Q: What is the target?

A: It is a NUDIX family hydrolase from the Parcubacteria group, possibly one domain of the full protein.

Q: Here is its sequence: MLPICTSGIFIRDKKILLGLRSYSGLEYIDGDFRTTPGGRCDEGEEVEATLRREIEEEVGFKTFEIKEKLGVVPGAKKGDMVHVFICDTAEEPILMEPEKFKEWKWFNISAIPDNFINPHILKIIQTLCGSSRYFD

And here is the starting nanobody: QVQLQESGGGLVQPGGSLRLSCAASGFDFSFYLMRWYRQAPGEEREFVAFILYSSRYTNYADSVKGRFTISRDNGKNTLYLQMNSLKPEDTAVYFCVAYRLGEEGSWGQGTQVTVSS

This is the structural model for those sequences.
């Protein structure tokens, strides 16, 4: 069974919300890498329900709008399939899981940090950056 | 199927330079993390350098920092290692490795670098 995962692309004022996640103790990758908020679905959990649960657990957003699903892409870990949503919120992120993440910050969507971990999600973000649909 | 082939090794004097290449095929190179490792006779494999999916994020072993430069050309499916100011302790078989998170890497066959007068 392939793991089902979610990712929320939160955009506000031409910025995107990214976390800094520590990957220590991994034989193939060590370091701090940027990622979108999200997480793995529990068995039987619908993807939008997972998204809301994981977002609250990670950044503390209790309410937010899921504007649309942008696609399903491979995860950074082999076998993971990530359902990607573009979202909107008026809330500010809270560091809810300091054992996993060092911070949450808003970055200009045209200047994504070089240490972004998932190349498939990065490609989605880059396509959004070139689109007038979400930025004009 | 991941296929990797290193080239560019050889005999060089201390202080010299070499440029290693690693030709990749059988997979989408642009979505793979790339590393160089090296192995001297009788020793374990040693990390040398790491490059993320683009040329913009890299990391190096302390022993080679400032002397070696890892790069990649995703249009040519090729990974590079520019080695400058070579020392006898850099003598080893150099391997390129391709992988995704959570996987063991796929290794090339290696290319010999010998630094000796």
């Amino acid at each position: 069974m392939l793991p089902i995962c979610t990712s929320g692309i939160f955009i506000r004022d031409k910025k995107i919300l990214l976390g800094l996640r520590s990957y220590s103790g991994l034989e193939y990758i060590d370091g701090d890498f940027r990622t979108t908020p999200g997480g793995r679905c529990d068995e039987g959990e619908e993807v939008e329900a997972t998204l809301r649960r994981e977002i609250e657990e990670e950044v503390g957003f209790k309410t937010f709008e899921i504007k649309e699903k942008l696609g399903v892409v491979p995860g950074a870990k082999k076998g993971d399939m990530v359902h990607v949503f573009i979202c909107d919120t008026a809330e500010e992120p809270i560091l809810m899981e300091p054992e996993k993440f060092k911070e949450w910050k808003w970055f200009n969507i045209s200047a994504i940090p070089d240490n972004f971990i998932n190349p498939h999600i990065l490609k989605i973000i880059q396509t959004l950056c070139g689109s007038s649909r979400y930025f004009d | 199927q991941v296929q990797l082939q290193e080239s560019g090794g050889g005999l060089v004097q201390p202080g010299g330079s070499l440029r290693l290449s690693c030709a990749a095929s059988g997979f989408d190179f642009s979505f793979y993390l790339m590393r160089w490792y090296r192995q001297a006779p009788g020793e374990e494999r040693e990390f040398v350098a790491f490059i993320l999916y683009s040329s913009r994020y890299t990391n190096y072993a302390d022993s080679v920092k400032g002397r070696f430069t890892i790069s990649r050309d995703n249009g040519k499916n090729t990974l590079y290692l520019q080695m400058n100011s070579l020392k006898p302790e850099d003598t080893a078989v150099y391997f390129c490795v391709a992988y995704r998170l959570g996987e063991e890497g796929s290794w090339g066959q290696g290319t010999q670098v010998t630094v000796s007068s």

Where is the site?

A: It is mostly loops: the target's Glu27 to Ile29, Gly75 to Gly79 and Asp114 to Asn118. Asp32 and Phe33 lie in a strand, while Pro119, His120, Leu122 and Lys123 are helical. Numbering is sequential along each chain, with no antibody scheme. All structures and binding effects here are computed, not measured, and may be mistaken.

Q: The starting design is the first parent, meaning the best so far, and it has no reliable placement on the target. Are F50I in CDR2 and Y99F and E104V in CDR3 together harmful or helpful to the complex?

A: Harmful, in the prediction, so the parent stays. The variant has no reliable placement either, which leaves no contacts to explain the result.

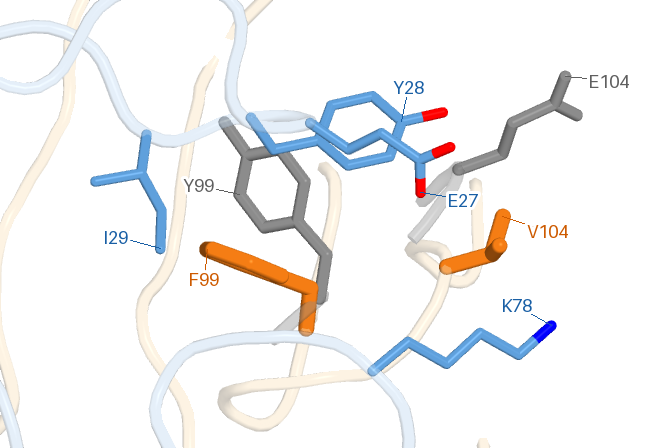
Y99F and E104V near the target's Glu27, Tyr28, Ile29 and Lys78, with old side chains gray, new ones orange and target residues blue. These views use one predicted model apiece and draw its polar contacts as dashes; the text follows the consensus of the predictions, so the two can differ.

Q: The binder's Leu33, in CDR1, has no dependable contacts yet. Is predicted binding worse or better with L33M?

A: Better, and this becomes the parent. The nanobody now takes a defined position, with Met33 against the target's Ile29. Methionine is unbranched and flexible, so it may fit this hydrophobic partner more easily than leucine.

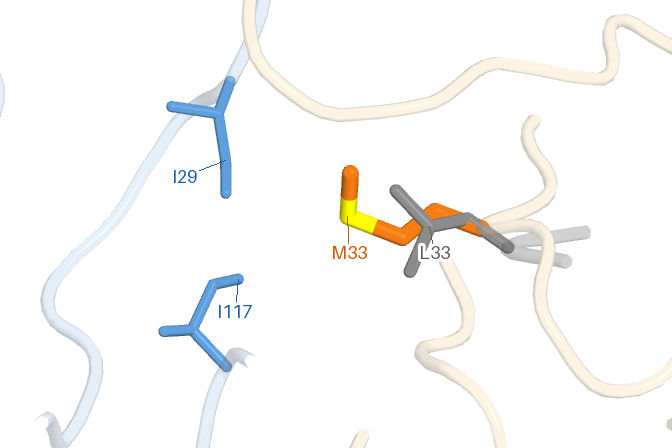
L33M with the target's Ile29 and Ile117.

Q: In CDR2, Leu52 rests against the target's Phe33 and Asn115. After L52N, does predicted binding go down?

A: Yes, it goes down, and the parent stays. The placement becomes uncertain again. In this parent, asparagine may give up leucine's hydrophobic contact without gaining enough in return.

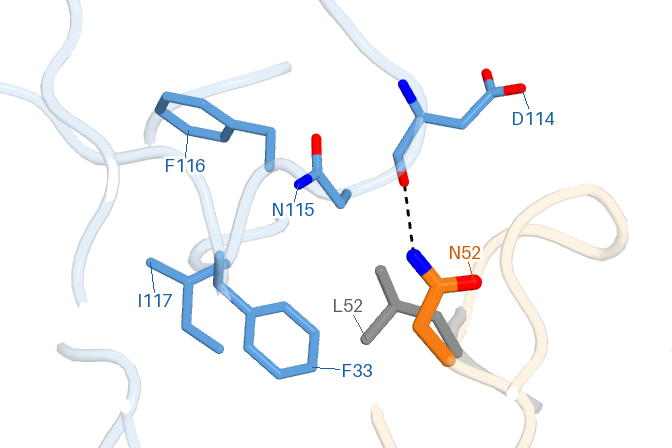
L52N with the target's Phe33 and Asp114 to Ile117.

Q: The next step combines R56G in CDR2 with R100H and E103D in CDR3. Arg56 lies against the target's Asp114, Arg100 hydrogen-bonds to its Gly75 backbone, and Glu103 touches its Lys78. Is the set harmful or helpful?

A: Helpful, as modelled, and all three are carried forward. Gly56 only grazes Asp114, Asp103 still touches Lys78, and His100 meets the target's Pro74 and hydrogen-bonds to its His120.

Other binder residues shift too. Tyr53 moves its hydrogen bond from the target's Ile117 backbone to that of Phe116, Leu101 trades the target's Tyr23 for Gly75 and Asn118, and Tyr57 leaves Asp114. Shorter side chains may let the loops seat differently, but no single mutation can take the credit.

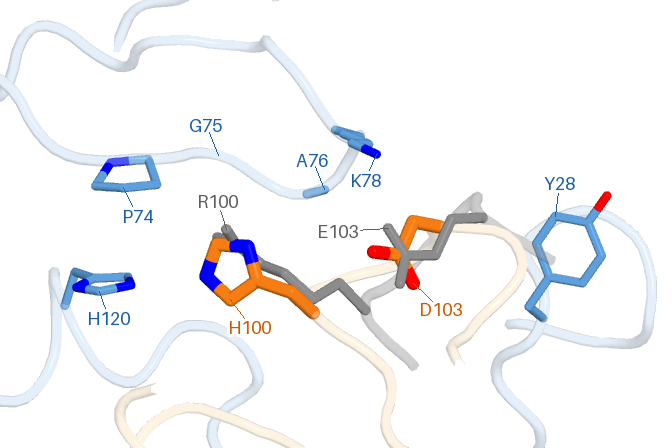
R100H and E103D with the target's Tyr28, Pro74, Gly75, Ala76, Lys78 and His120.

Q: In this new parent, Leu52 still touches the target's Phe33 and Asn115. Is binding worse or better with L52N now?

A: Better, the prediction says, and Asn52 is kept. It hydrogen-bonds to the target's backbone at Asp114 and Phe116. The binder's Met33 gains the target's Phe33, while Tyr57 regains Asp114 and bonds to the Asp32 backbone.

An amide can both donate and accept hydrogen bonds, which suits exposed loop backbone, but only with the right geometry. The previous step probably supplies that geometry, which would explain why one mutation has opposite effects in two parents.

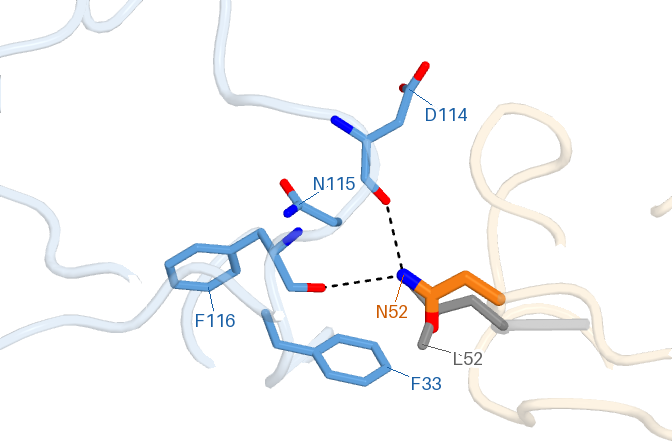
L52N with the target's Phe33, Asp114, Asn115 and Phe116.

Q: With Asn52 bonded to the target's Asp114 and Phe116 backbone, does N52E lower predicted binding?

A: Yes, sharply, and Asn52 stays. No trustworthy arrangement of the complex remains. Glutamate is longer, cannot donate a hydrogen bond when charged, and brings negative charge near the target's Asp114. Any of these could contribute.

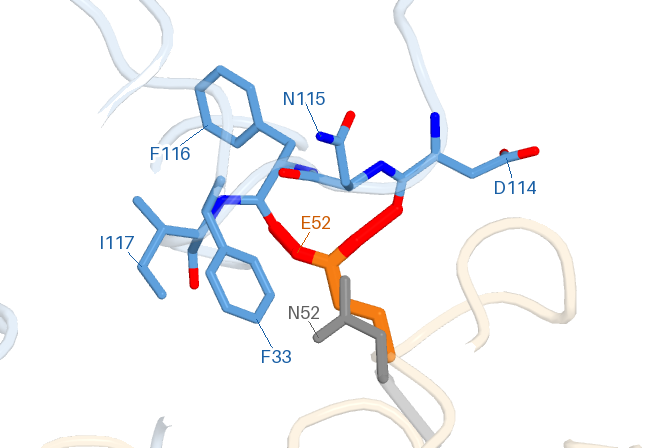
N52E with the target's Phe33 and Asp114 to Ile117.

Q: Take N52A, G56P and Y99I together. Asn52 makes those backbone bonds, Gly56 brushes the target's Asp114, and Tyr99 leans on its Tyr28. Are they harmful or helpful?

A: Very harmful in the prediction, with no dependable placement, so none is kept. Alanine cannot make the amide's bonds, proline restricts the CDR2 backbone, and isoleucine removes an aromatic ring. Their effects cannot be separated.

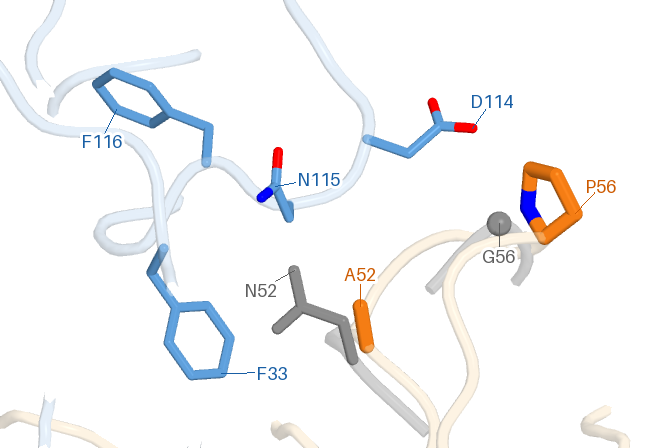
N52A and G56P with the target's Phe33, Asp114, Asn115 and Phe116.

Q: Tyr99 sits against the target's Tyr28. Is binding worse or better with Y99F alone?

A: Neither; predicted binding is about the same, and the parent stays. Phe99 contacts the target's Ile29 instead, and the binder's Arg35 and Phe50 also reach Ile29. Leu101 gains a backbone-to-backbone hydrogen bond with the target's Ala76, while Met33 loses the target's Phe33. The hydroxyl at 99 seems dispensable in this parent.

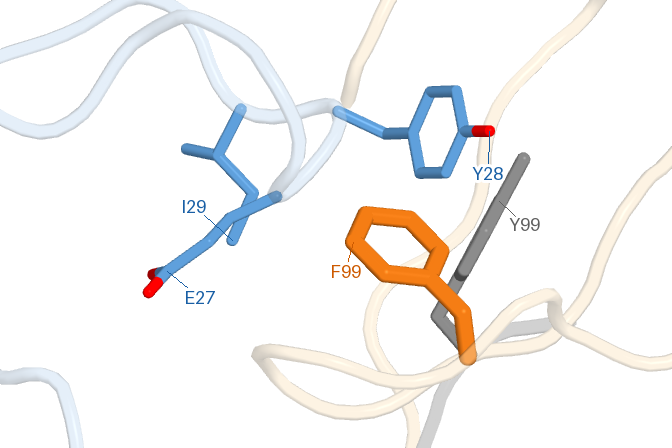
Y99F with the target's Glu27, Tyr28 and Ile29.

Q: In CDR1, Phe31 covers the target's helical Pro119 and His120. After F31K, is binding expected to fall?

A: Yes, it falls, and Phe31 stays. Lys31 keeps Pro119 but loses His120. A flat aromatic face probably covers these rings better than a flexible chain does, and the target's nearby Lys123 may disfavor positive charge.

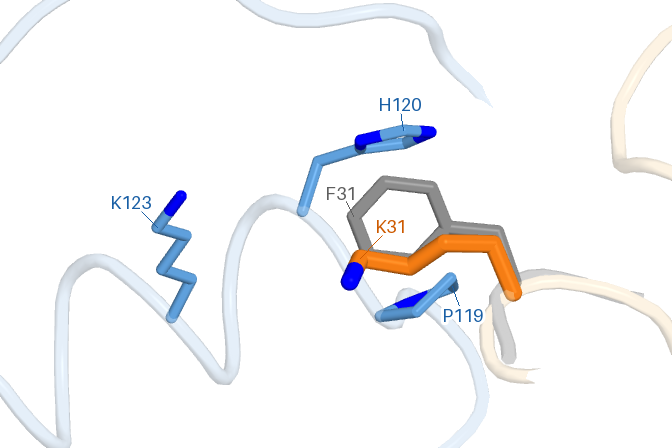
F31K with the target's Pro119, His120 and Lys123.

Q: Tyr57 in CDR2 hydrogen-bonds to the target's Asp32 backbone and touches its Phe33, Asp114 and Asn115. Is Y57V harmful or helpful?

A: It is predicted to be very harmful, and is dropped. Val57 keeps Phe33 and Asn115 but loses Asp114 and the Asp32 bond. The binder's Asn52 also loses its bond to the target's Phe116, and Tyr53 no longer rests against that residue. A new salt bridge from Glu104 to the target's Lys78 does not make up for this. Valine has no hydroxyl and is probably too short to span the strand and the loop.

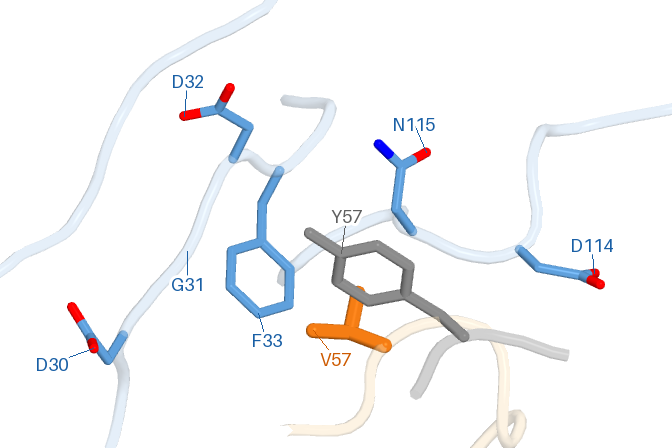
Y57V with the target's Asp30 to Phe33, Asp114 and Asn115.

Q: Consider N52G and N59Y in CDR2 with L101I in CDR3. Asn52 bonds to the target's backbone, Asn59 grazes its Asp30, and Leu101 nestles among its Gly75, Ala76, Ile117 and Asn118. Is predicted binding worse or better?

A: Much worse, with no settled position for the nanobody, so the parent stands. Losing the Asn52 amide is a plausible cause, but the bulk of Tyr59 or the different branching of Ile101 could also matter.

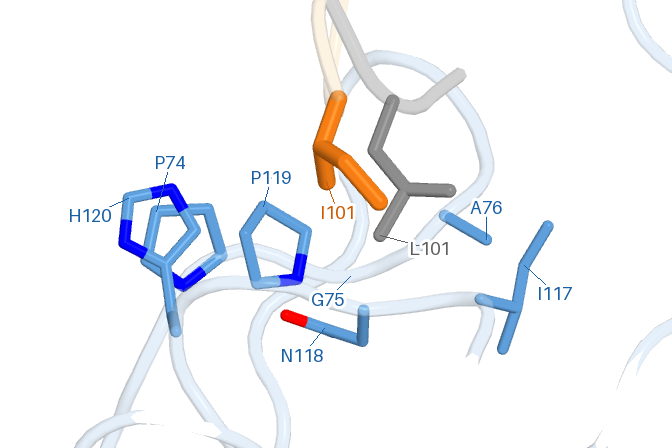
L101I with the target's Pro74 to Ala76 and Ile117 to His120.

Q: Arg35 in CDR1 lies against the target's Tyr28 and hydrogen-bonds to its backbone. After R35F, does predicted binding go down?

A: No, it goes up, and this becomes the parent. Phe35 keeps the Tyr28 contact without the hydrogen bond. The binder's Val97 also reaches Tyr28, and Met33 and Tyr99 gain the target's Ile29. This patch seems to favor a nonpolar neighbor, perhaps because burying arginine's charge costs more than its bond returns.

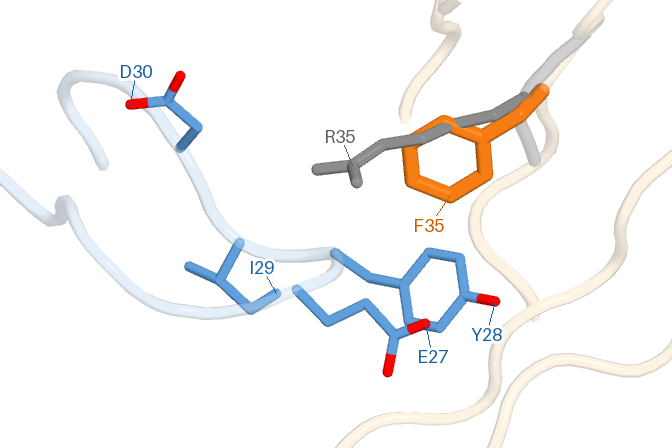
R35F with the target's Glu27, Tyr28, Ile29 and Asp30.

Q: Phe35 now rests on the target's Tyr28. Is F35L harmful or helpful?

A: Neither; it is roughly neutral in the prediction, and Phe35 stays. Leu35 also touches Tyr28, joined by the binder's Tyr37. Leu101 gains the target's Pro119 and loses Ile29, while Met33 loses the target's Phe33. Hydrophobic character at 35 appears to matter more than an aromatic ring.

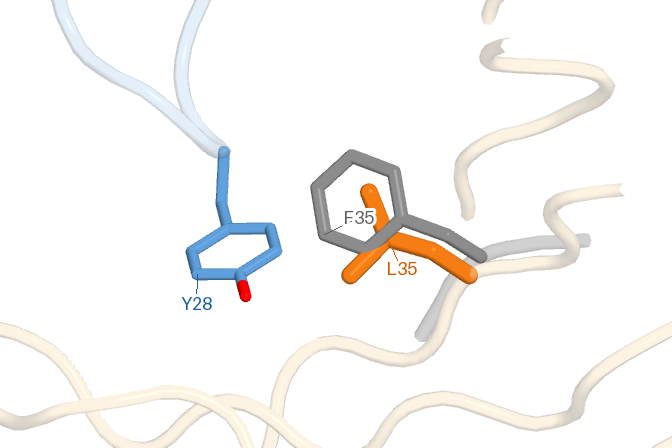
F35L with the target's Tyr28.

Q: Phe31 still lies over the target's Pro119 and His120. Is binding worse or better with F31R?

A: Far worse, as computed, and Phe31 is retained. The complex loses its well-defined arrangement. Together with the lysine result, this suggests that a long, positively charged side chain is a poor substitute for the ring beside this helix.

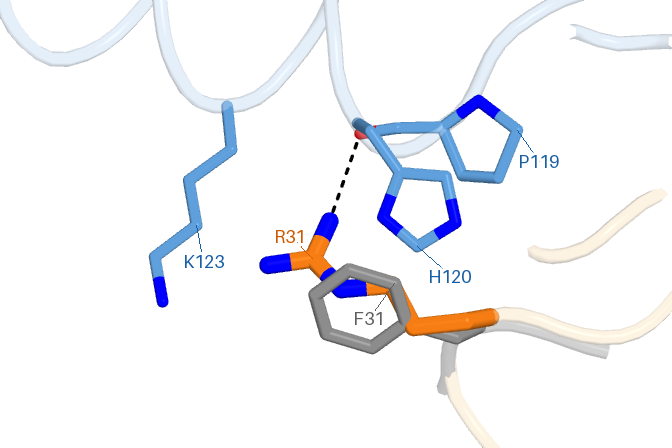
F31R with the target's Pro119, His120 and Lys123.

Q: Tyr57 still bonds to the target's Asp32 backbone and contacts its Phe33, Asp114 and Asn115. Does Y57L reduce predicted binding?

A: Yes, greatly, so Tyr57 stays. Leu57 keeps Asp114 and Asn115 but loses Phe33 and the Asp32 bond. The binder's Phe50 slips from the target's Phe33 to Ile29, Met33 loses Ile29, and Tyr99 picks up the target's Leu26. As with valine, Asn52 loses its bond to the target's Phe116. Tyrosine therefore seems to brace its CDR2 neighbors as well, though these variants do not separate the ring's role from the hydroxyl's.

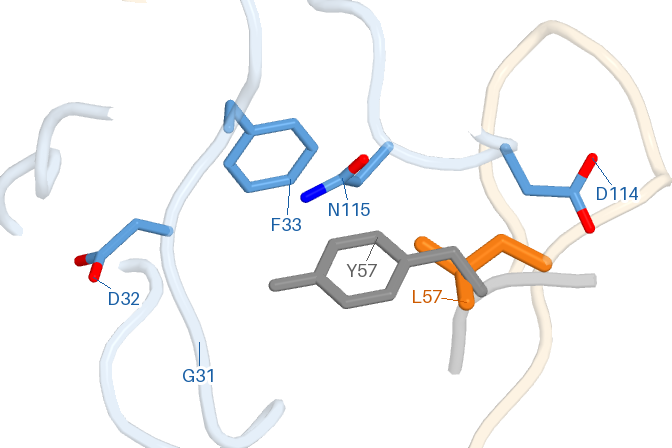
Y57L with the target's Gly31, Asp32, Phe33, Asp114 and Asn115.

Q: Which design is best overall?

A: The one carrying L33M, R35F, L52N, R56G, R100H and E103D. Its modelled interface is confident, and its predicted binding is far better than the start's.

Its sequence is: QVQLQESGGGLVQPGGSLRLSCAASGFDFSFYMMFWYRQAPGEEREFVAFINYSSGYTNYADSVKGRFTISRDNGKNTLYLQMNSLKPEDTAVYFCVAYHLGDEGSWGQGTQVTVSS

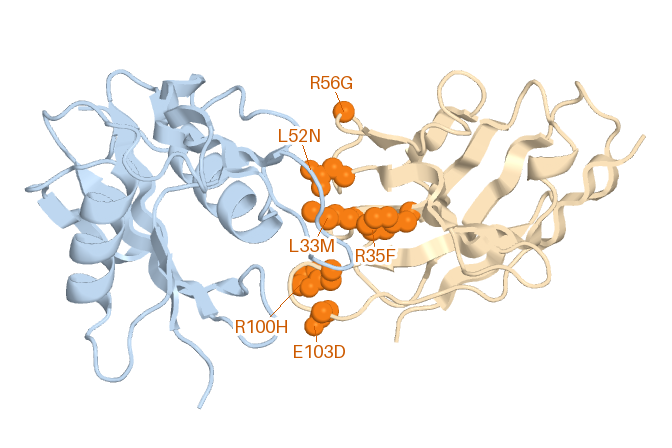
The whole final complex, with the target pale blue, the binder pale orange and side chains that differ from the start as orange spheres.

Q: What does this target want from a binder?

A: The predictions favor nonpolar cover for the target's Tyr28, Ile29 and Phe33, supplied by the binder's Met33, Phe35, Phe50, Val97 and Tyr99. Leucine serves about as well at 35, and phenylalanine at 99. They also favor the Phe31 ring over the target's Pro119 and His120.

Along the target's Asp114 to Phe116, they favor hydrogen bonds to backbone, made by the binder's Asn52, Tyr53 and Ser54, with Tyr57 bridging to the target's Asp32. Asn52 helps only once the accompanying CDR2 and CDR3 mutations are present.

In CDR3, His100 bonds to the target's His120, Leu101 fits between its loops, Gly102 pairs with its Ala76 and Lys78 backbone, and Glu104 forms a salt bridge with Lys78. The framework's Trp107 bonds to the target's Tyr28. None of these positions is tested alone, so their requirements are less certain.

The predictions argue against lysine or arginine at the binder's position 31, arginine at 35, glutamate at 52, and valine or leucine at 57.